# A helical minibinder against angiotensin-converting enzyme 2 from commelinids

This site posed a problem of mixed chemistry: leucine, methionine and aromatic side chains lay among serines, histidines, a glutamine and an arginine on a helical surface. A binder had to cover the nonpolar parts while leaving the polar groups access to partners or water. The target was a sequence annotated as angiotensin-converting enzyme 2 from commelinids, possibly a single domain.

Target sequence: MGESSSASYIRMVQHLIEQCLLFHMSKDECIEALSKHANIKPVITSTVWKELEKENKEFFRAYMKDQEEKALEMEAMERIQKMLAEYAAKDPDNED

Starting binder, 80 residues: MSEQEQMLERLREFFVEDGVDPDDFDALVAIERARFEGEDDGPFSEDEQETLDRVEDVLGEELAEGLIGALNFIFALMAQ

The predicted pose of the binder on its target:
Amino acid sequence: MGESSSASYIRMVQHLIEQCLLFHMSKDECIEALSKHANIKPVITSTVWKELEKENKEFFRAYMKDQEEKALEMEAMERIQKMLAEYAAKDPDNED
Amino acid sequence: MSEQEQMLERLREFFVEDGVDPDDFDALVAIERARFEGEDDGPFSEDEQETLDRVEDVLGEELAEGLIGALNFIFALMAQ
């Protein structure tokens, strides 16, 4: 019969969240990945994430801003790539 | 050093500090990597079970399951 340690479990979850942050994952991506692959209940991940935010407000403010900026940049790049692909694939017009 | 190796090293430090024998941790990584990659889906060998039992004796059932989950998370995150 094994013994559990709730404090050690929470520290492990915090550690895994920190690794998610190193990979630039959003909060929702973290919750999903830890639930799917590590069988960690989303409520636990969300609670630990919230506590990390309270203890590291400036870091998370910058992190969330960076995530938002990268998302906007990716959307703009995708729009440009679609425009370029559309022009490249367009049939030449027979104009004289 | 690869990003997977860095993540595994950080996890190793965490659990060794909690009392897991480093050799047992390394063996567990090999066990779980083989299973994640689909090379081994049979029952655990005697040596593998002994490794799992020692880790569970140190951490308790819940945290030992958590360690295995953390390994699978790392492998999944790095899987391309």
């Amino acid at each position: 019969m094994g013994e559990s340690s709730s404090a050690s479990y929470i520290r492990m979850v915090q550690h895994l969240i920190e690794q998610c942050l190193l990979f630039h994952m959003s909060k929702d991506e973290c919750i999903e990945a830890l639930s799917k692959h590590a069988n960690i209940k989303p409520v636990i991940t969300s609670t630990v994430w919230k506590e990390l935010e309270k203890e590291n407000k400036e870091f998370f403010r910058a992190y969330m801003k960076d995530q938002e900026e990268k998302a906007l940049e990716m959307e703009a790049m995708e729009r440009i790539q679609k425009m370029l692909a559309e022009y490249a694939a367009k049939d030449p017009d027979n104009e004289d | 050093m690869s990003e997977q190796e860095q993540m595994l090293e950080r996890l190793r430090e965490f659990f060794v500090e909690d009392g897991v024998d480093p050799d047992d941790f390394d063996a567990l990584v090999a066990i779980e990597r083989a299973r994640f990659e689909g090379e081994d889906d049979g029952p655990f060998s005697e040596d593998e079970q002994e490794t799992l039992d020692r880790v569970e004796d140190v951490l308790g059932e819940e945290l030992a399951e958590g360690l295995i989950g953390a390994l699978n998370f790392i492998f999944a995150l790095m899987a391309q």

Every structure and every verdict on binding came from computation, not measurement.

The binder met the target through helices 1 and 4. Each mutant carried one substitution in the binder and was compared with the baseline, the best design up to that point.

## Along helix 4

M to Y at position 78 was predicted to be harmful. Tyrosine rested against the target's F23, as methionine had, but the binder's E3 lost F23 and its L77 lost the target's M25. The rigid ring may have displaced these neighbours.

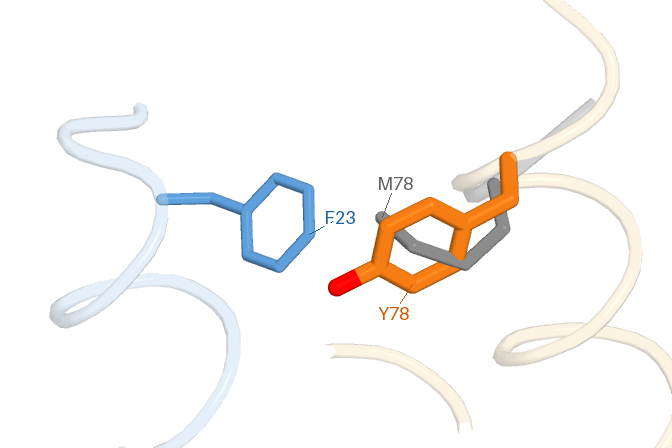
M to Y at position 78 beside the target's F23, with the old side chain gray, the new one orange and target residues blue. In every panel, a dashed line is a polar contact in that particular model; the text follows the consensus of the predictions, so the two can differ.

E to P at position 61 was predicted to be harmless, though it brought no gain and was not kept. Neither residue made lasting contact with the target, and proline is often tolerated near the start of a helix.

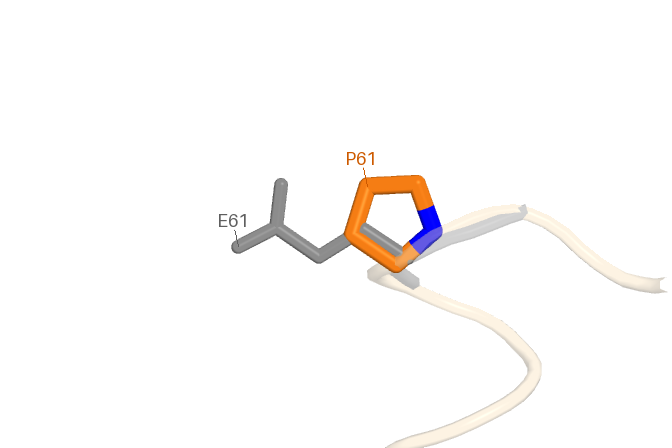
E to P at position 61, with no target residue near enough to show.

With A to D at position 76, the modelled interface deteriorated sharply. Alanine had lain against the target's H37, whereas the mutant could not be placed reliably. Burying a carboxylate there probably cost more than any pairing with histidine could repay.

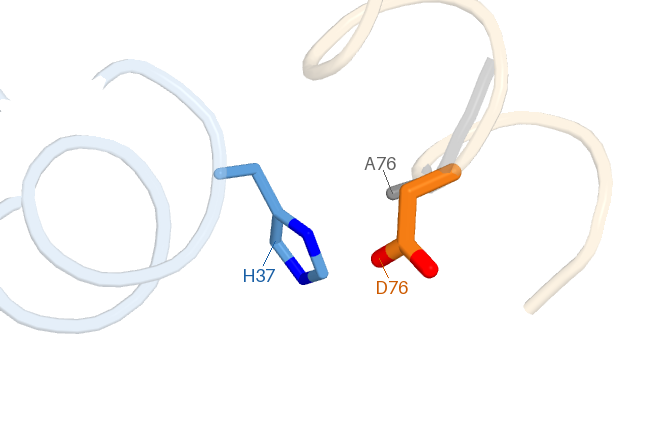
A to D at position 76, next to the target's H37.

## Helix 1 and the middle of helix 4

M to L at position 7 was expected to reduce affinity. Methionine had reached from helix 1 to the target's Q19 and F23, but leucine left the binding mode uncertain. Its branched side chain may have been harder to accommodate than a flexible one.

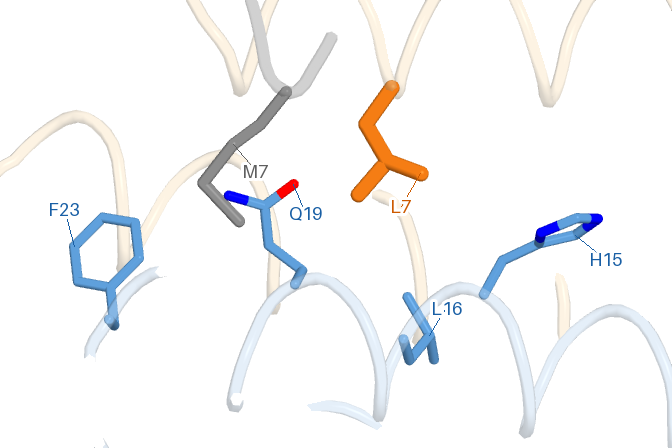
M to L at position 7, with the target's H15, L16, Q19 and F23.

A to V at position 70 was predicted to be very harmful. Alanine had sat against the target's L16, and with valine no dependable arrangement emerged. Valine is also nonpolar, which suggested a shortage of room, perhaps compounded by its weaker preference for helices.

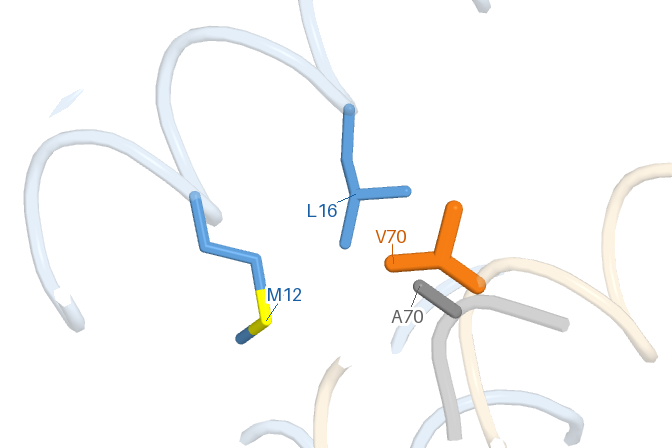
A to V at position 70, facing the target's M12 and L16.

The modelled interface deteriorated greatly with F to Q at position 73. The ring had nestled among the target's L16, C20, A33 and L34, while the mutant had no well-defined placement. A polar amide was probably a poor filling for this hydrophobic pocket.

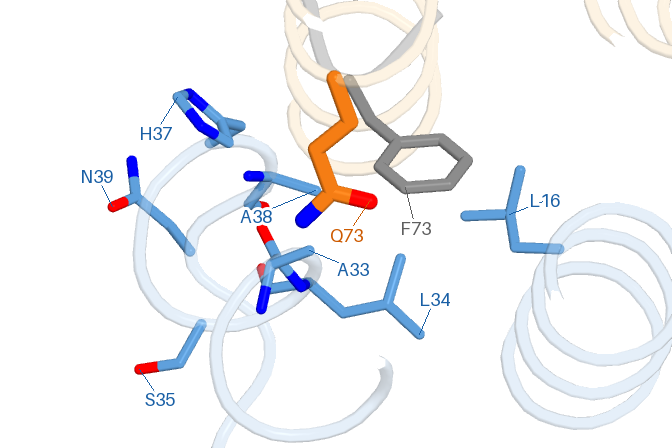
F to Q at position 73, overlaid on the earlier pose near the target's L16, A33, L34 and H37.

M to A at position 7 was expected to enhance affinity greatly, and this mutant became the baseline. Alanine kept the contact with the target's Q19, gave up F23 and formed a backbone hydrogen bond with the target's H15. The binder's E3 also left F23. Removing bulk plausibly let helix 1 settle closer, which would explain why leucine had offered no such relief.

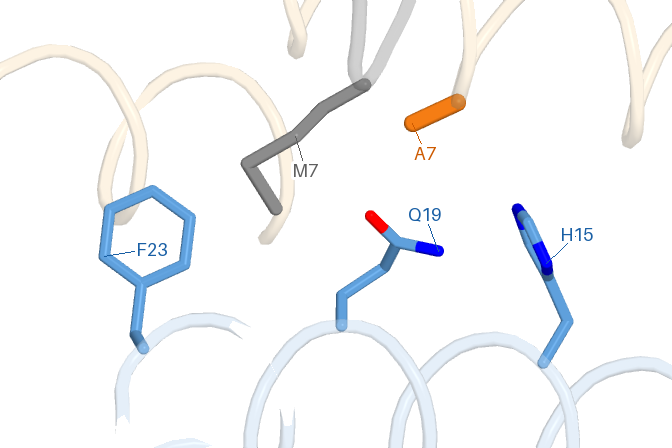
M to A at position 7, with the target's H15, Q19 and F23.

F to K at position 73 was predicted to be severely harmful. In the new baseline, the ring touched the target's H37 as well as L16, C20, A33 and L34. Lysine, like glutamine, left the complex poorly defined, probably because its charge had no partner in the pocket.

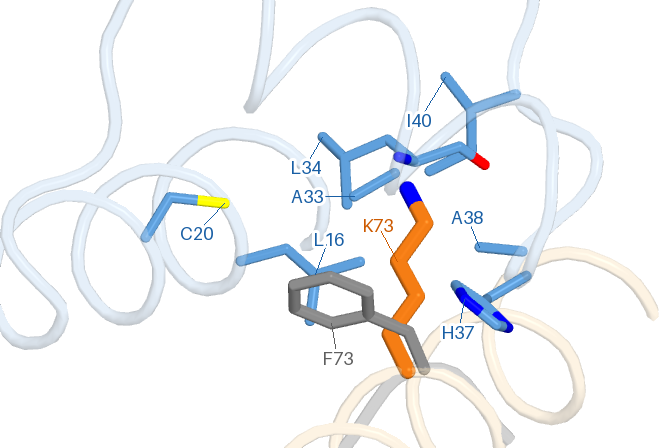
F to K at position 73, overlaid on the earlier pose among the target's L16, C20, L34 and H37.

A to H at position 7 was expected to reduce affinity substantially. Histidine hydrogen-bonded to the target's Q19 and reached L22, but the backbone bond to H15 disappeared, as did a bond from the binder's N72 to the backbone of the target's H37. Close approach seemed to matter more here than added side-chain contacts.

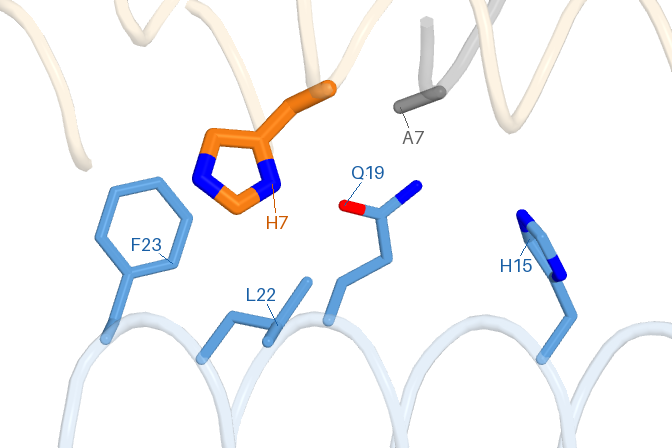
A to H at position 7, with the target's H15, Q19, L22 and F23.

## The binder's tail and the face near the target's S8 and M12

With Q to N at position 80, the modelled interface deteriorated. The terminal glutamine had only grazed the target's H37, and the shorter asparagine held no contact. The binder's N72 also lost its bond to the H37 backbone, so this edge may have been sensitive to small shifts.

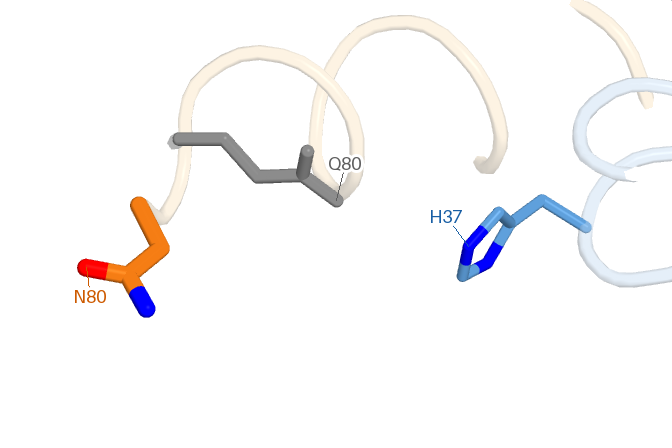
Q to N at position 80, near the target's H37.

L to S at position 59, in helix 3, was predicted to be harmful. Leucine had brushed the target's S5, while serine stayed clear. The binder's E3 regained the target's F23, but its F15 lost M12 and its D18 lost a hydrogen bond to S8. These indirect changes suggested that leucine helped support the binder's fold.

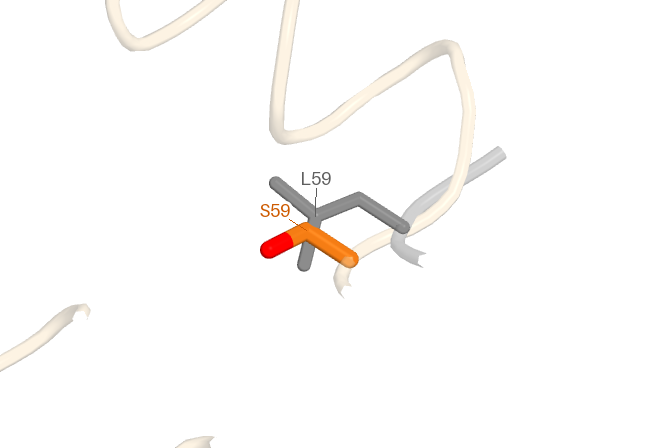
L to S at position 59, with no target residue within drawing range.

A large loss of affinity was expected from L to V at position 63. Leucine in helix 4 had covered the target's S8 and Y9, whereas valine reached only S8. The binder's A7 also parted from the target's Q19, and its N72 from H37. Valine was apparently too short to anchor this end.

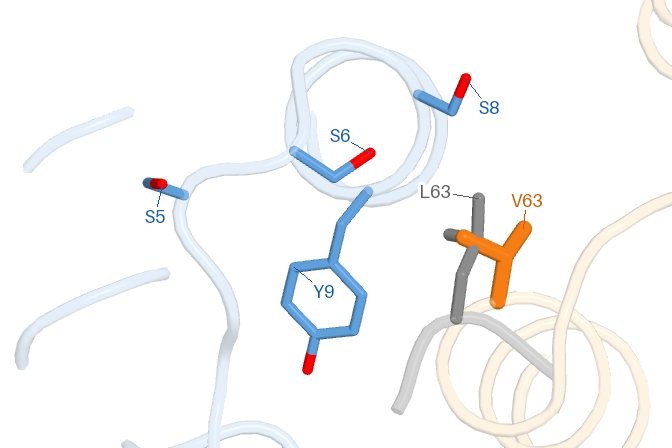
L to V at position 63, with the target's S5, S8 and Y9.

L to F at position 67 was predicted to be highly harmful. Leucine had only skimmed the target's M12, while the ring pressed on both S8 and M12. The binder's E17 gained a salt bridge to the target's R11, and its L63 shifted from S8 to S5, but its F15 lost M12 and its N72 lost H37. The ring seemed to crowd out existing packing.

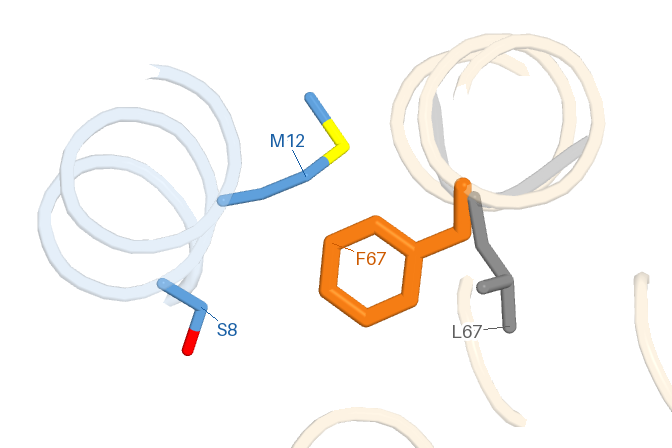
L to F at position 67, against the target's S8 and M12.

## Across the target's central helix and adjoining pocket

The modelled interface deteriorated drastically with A to R at position 70. Alanine had fitted against the target's M12 and L16, and the arginine mutant found no convincing placement. As with valine, space was the likely limit, now with a charge to bury as well.

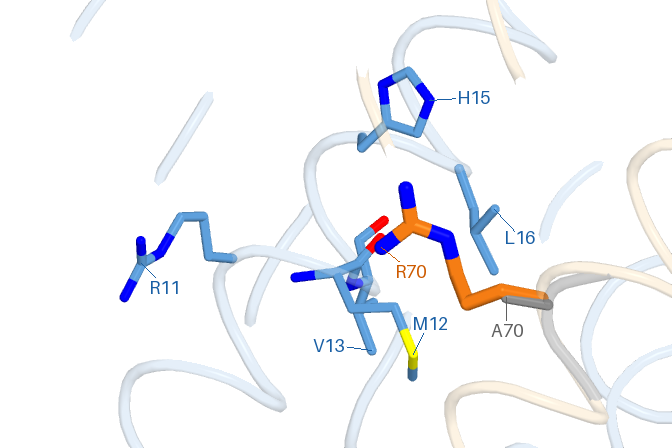
A to R at position 70, overlaid on the earlier pose beside the target's M12, H15 and L16.

F to Q at position 14 was predicted to be helpful, and this mutant replaced the baseline while retaining A7. Phenylalanine in helix 1 had lain against the target's R11 and H15. Glutamine stayed against R11 and hydrogen-bonded to H15 and the S8 backbone, so an amide apparently suited this polar stretch better.

Further along, the binder's E3 met the target's L22, and its Q4 bonded to Q19 and touched F23. The binder's N72 lost H37 and its M78 lost F23, showing that a predicted gain was possible without the N72 bond.

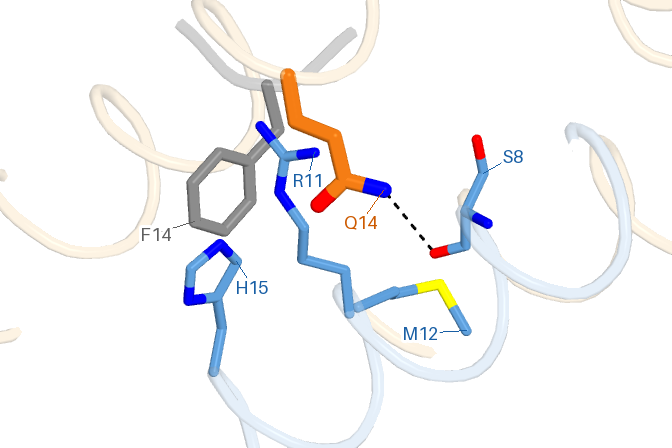
F to Q at position 14, among the target's S8, R11, M12 and H15.

G to V at position 66 was expected to reduce affinity steeply. Glycine in helix 4 had made only glancing contact with the target's Y9 and M12, whereas valine pressed against both. The binder's E17 lost its salt bridge to the target's R11, and its D18 came near the target's similarly charged E3. The added bulk probably shifted the helices out of register.

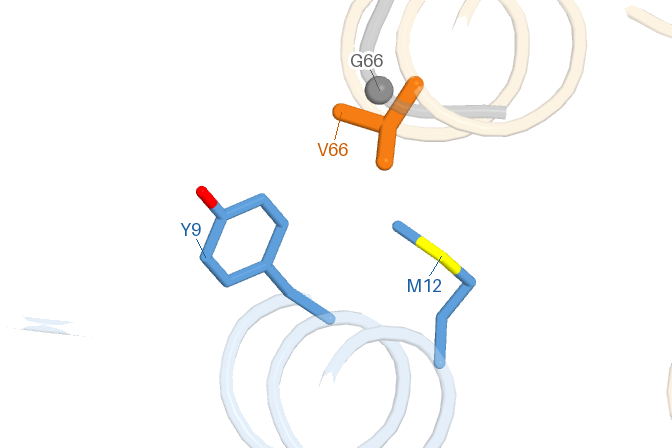
G to V at position 66, facing the target's Y9 and M12.

With F to M at position 73, the modelled interface deteriorated. Methionine retained the target's L16, L34 and H37 but exchanged C20 for A33. The binder's L77 and M78 gained the target's M25 and F23, respectively, while its E3 and Q4 lost their hold on L22, Q19 and F23. A nonpolar chain seemed to suit the pocket better than glutamine or lysine, yet less well than a ring.

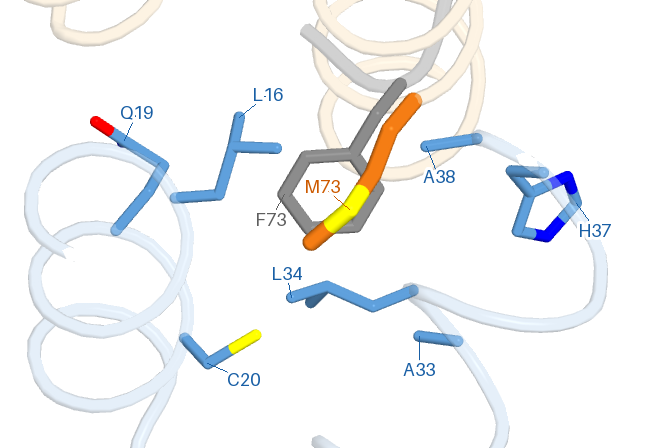
F to M at position 73, among the target's L16, C20, A33, L34 and H37.

A to K at position 70 was predicted to be strongly harmful. The binder adopted a different pose, in which lysine had no persistent contact in place of alanine's fit against the target's M12 and L16. Like valine and arginine, it was probably too large for the original arrangement.

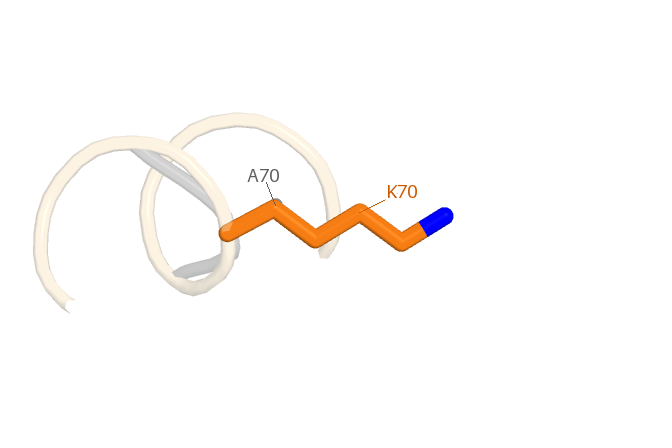
A to K at position 70, with the old binder overlaid on the new pose and no target residue near enough to show.

## The complex as a whole

The best design combined M to A at position 7 with F to Q at position 14. Its interface was modelled with confidence, and its affinity was expected to be much higher than that of the starting binder.

Final binder: MSEQEQALERLREQFVEDGVDPDDFDALVAIERARFEGEDDGPFSEDEQETLDRVEDVLGEELAEGLIGALNFIFALMAQ

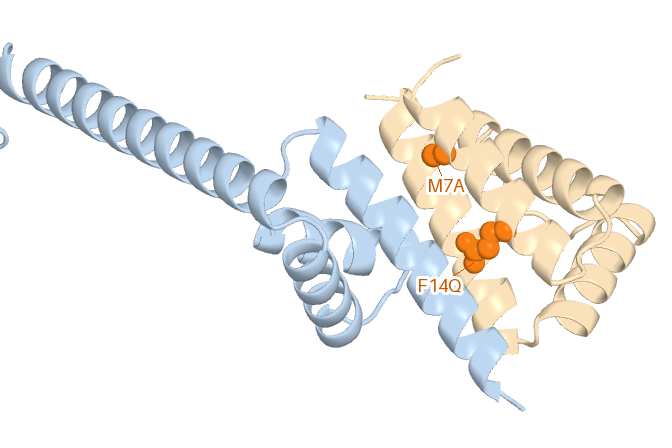
The final complex, with the target pale blue, the binder pale orange and the side chains that differ from the start as orange spheres.

## What the target favored

The predictions favored a hydrophobic anchor on helix 4, with the binder's F73 in the pocket formed by the target's L16, C20, L34 and H37, and its L63 against S5, S8 and Y9. The binder's F15, I74 and L77 added nonpolar contacts, although these positions were never varied.

Where the helices ran close, the predictions favored small binder residues: alanine at 7, 70 and 76, and glycine at 66. Opposite the target's S8, R11 and H15, they favored a hydrogen-bonding glutamine at 14, supported by the binder's E17 pairing with R11 and its D18 bonding to S8.

The changes to avoid, by these predictions, were added bulk at 7, 66, 67, 70 or 78, polar or charged groups at 73, a carboxylate at 76, and shorter side chains at 59, 63 or 80. Extra contacts at a substituted position did not by themselves improve the modelled interface, and they often came at the expense of contacts elsewhere.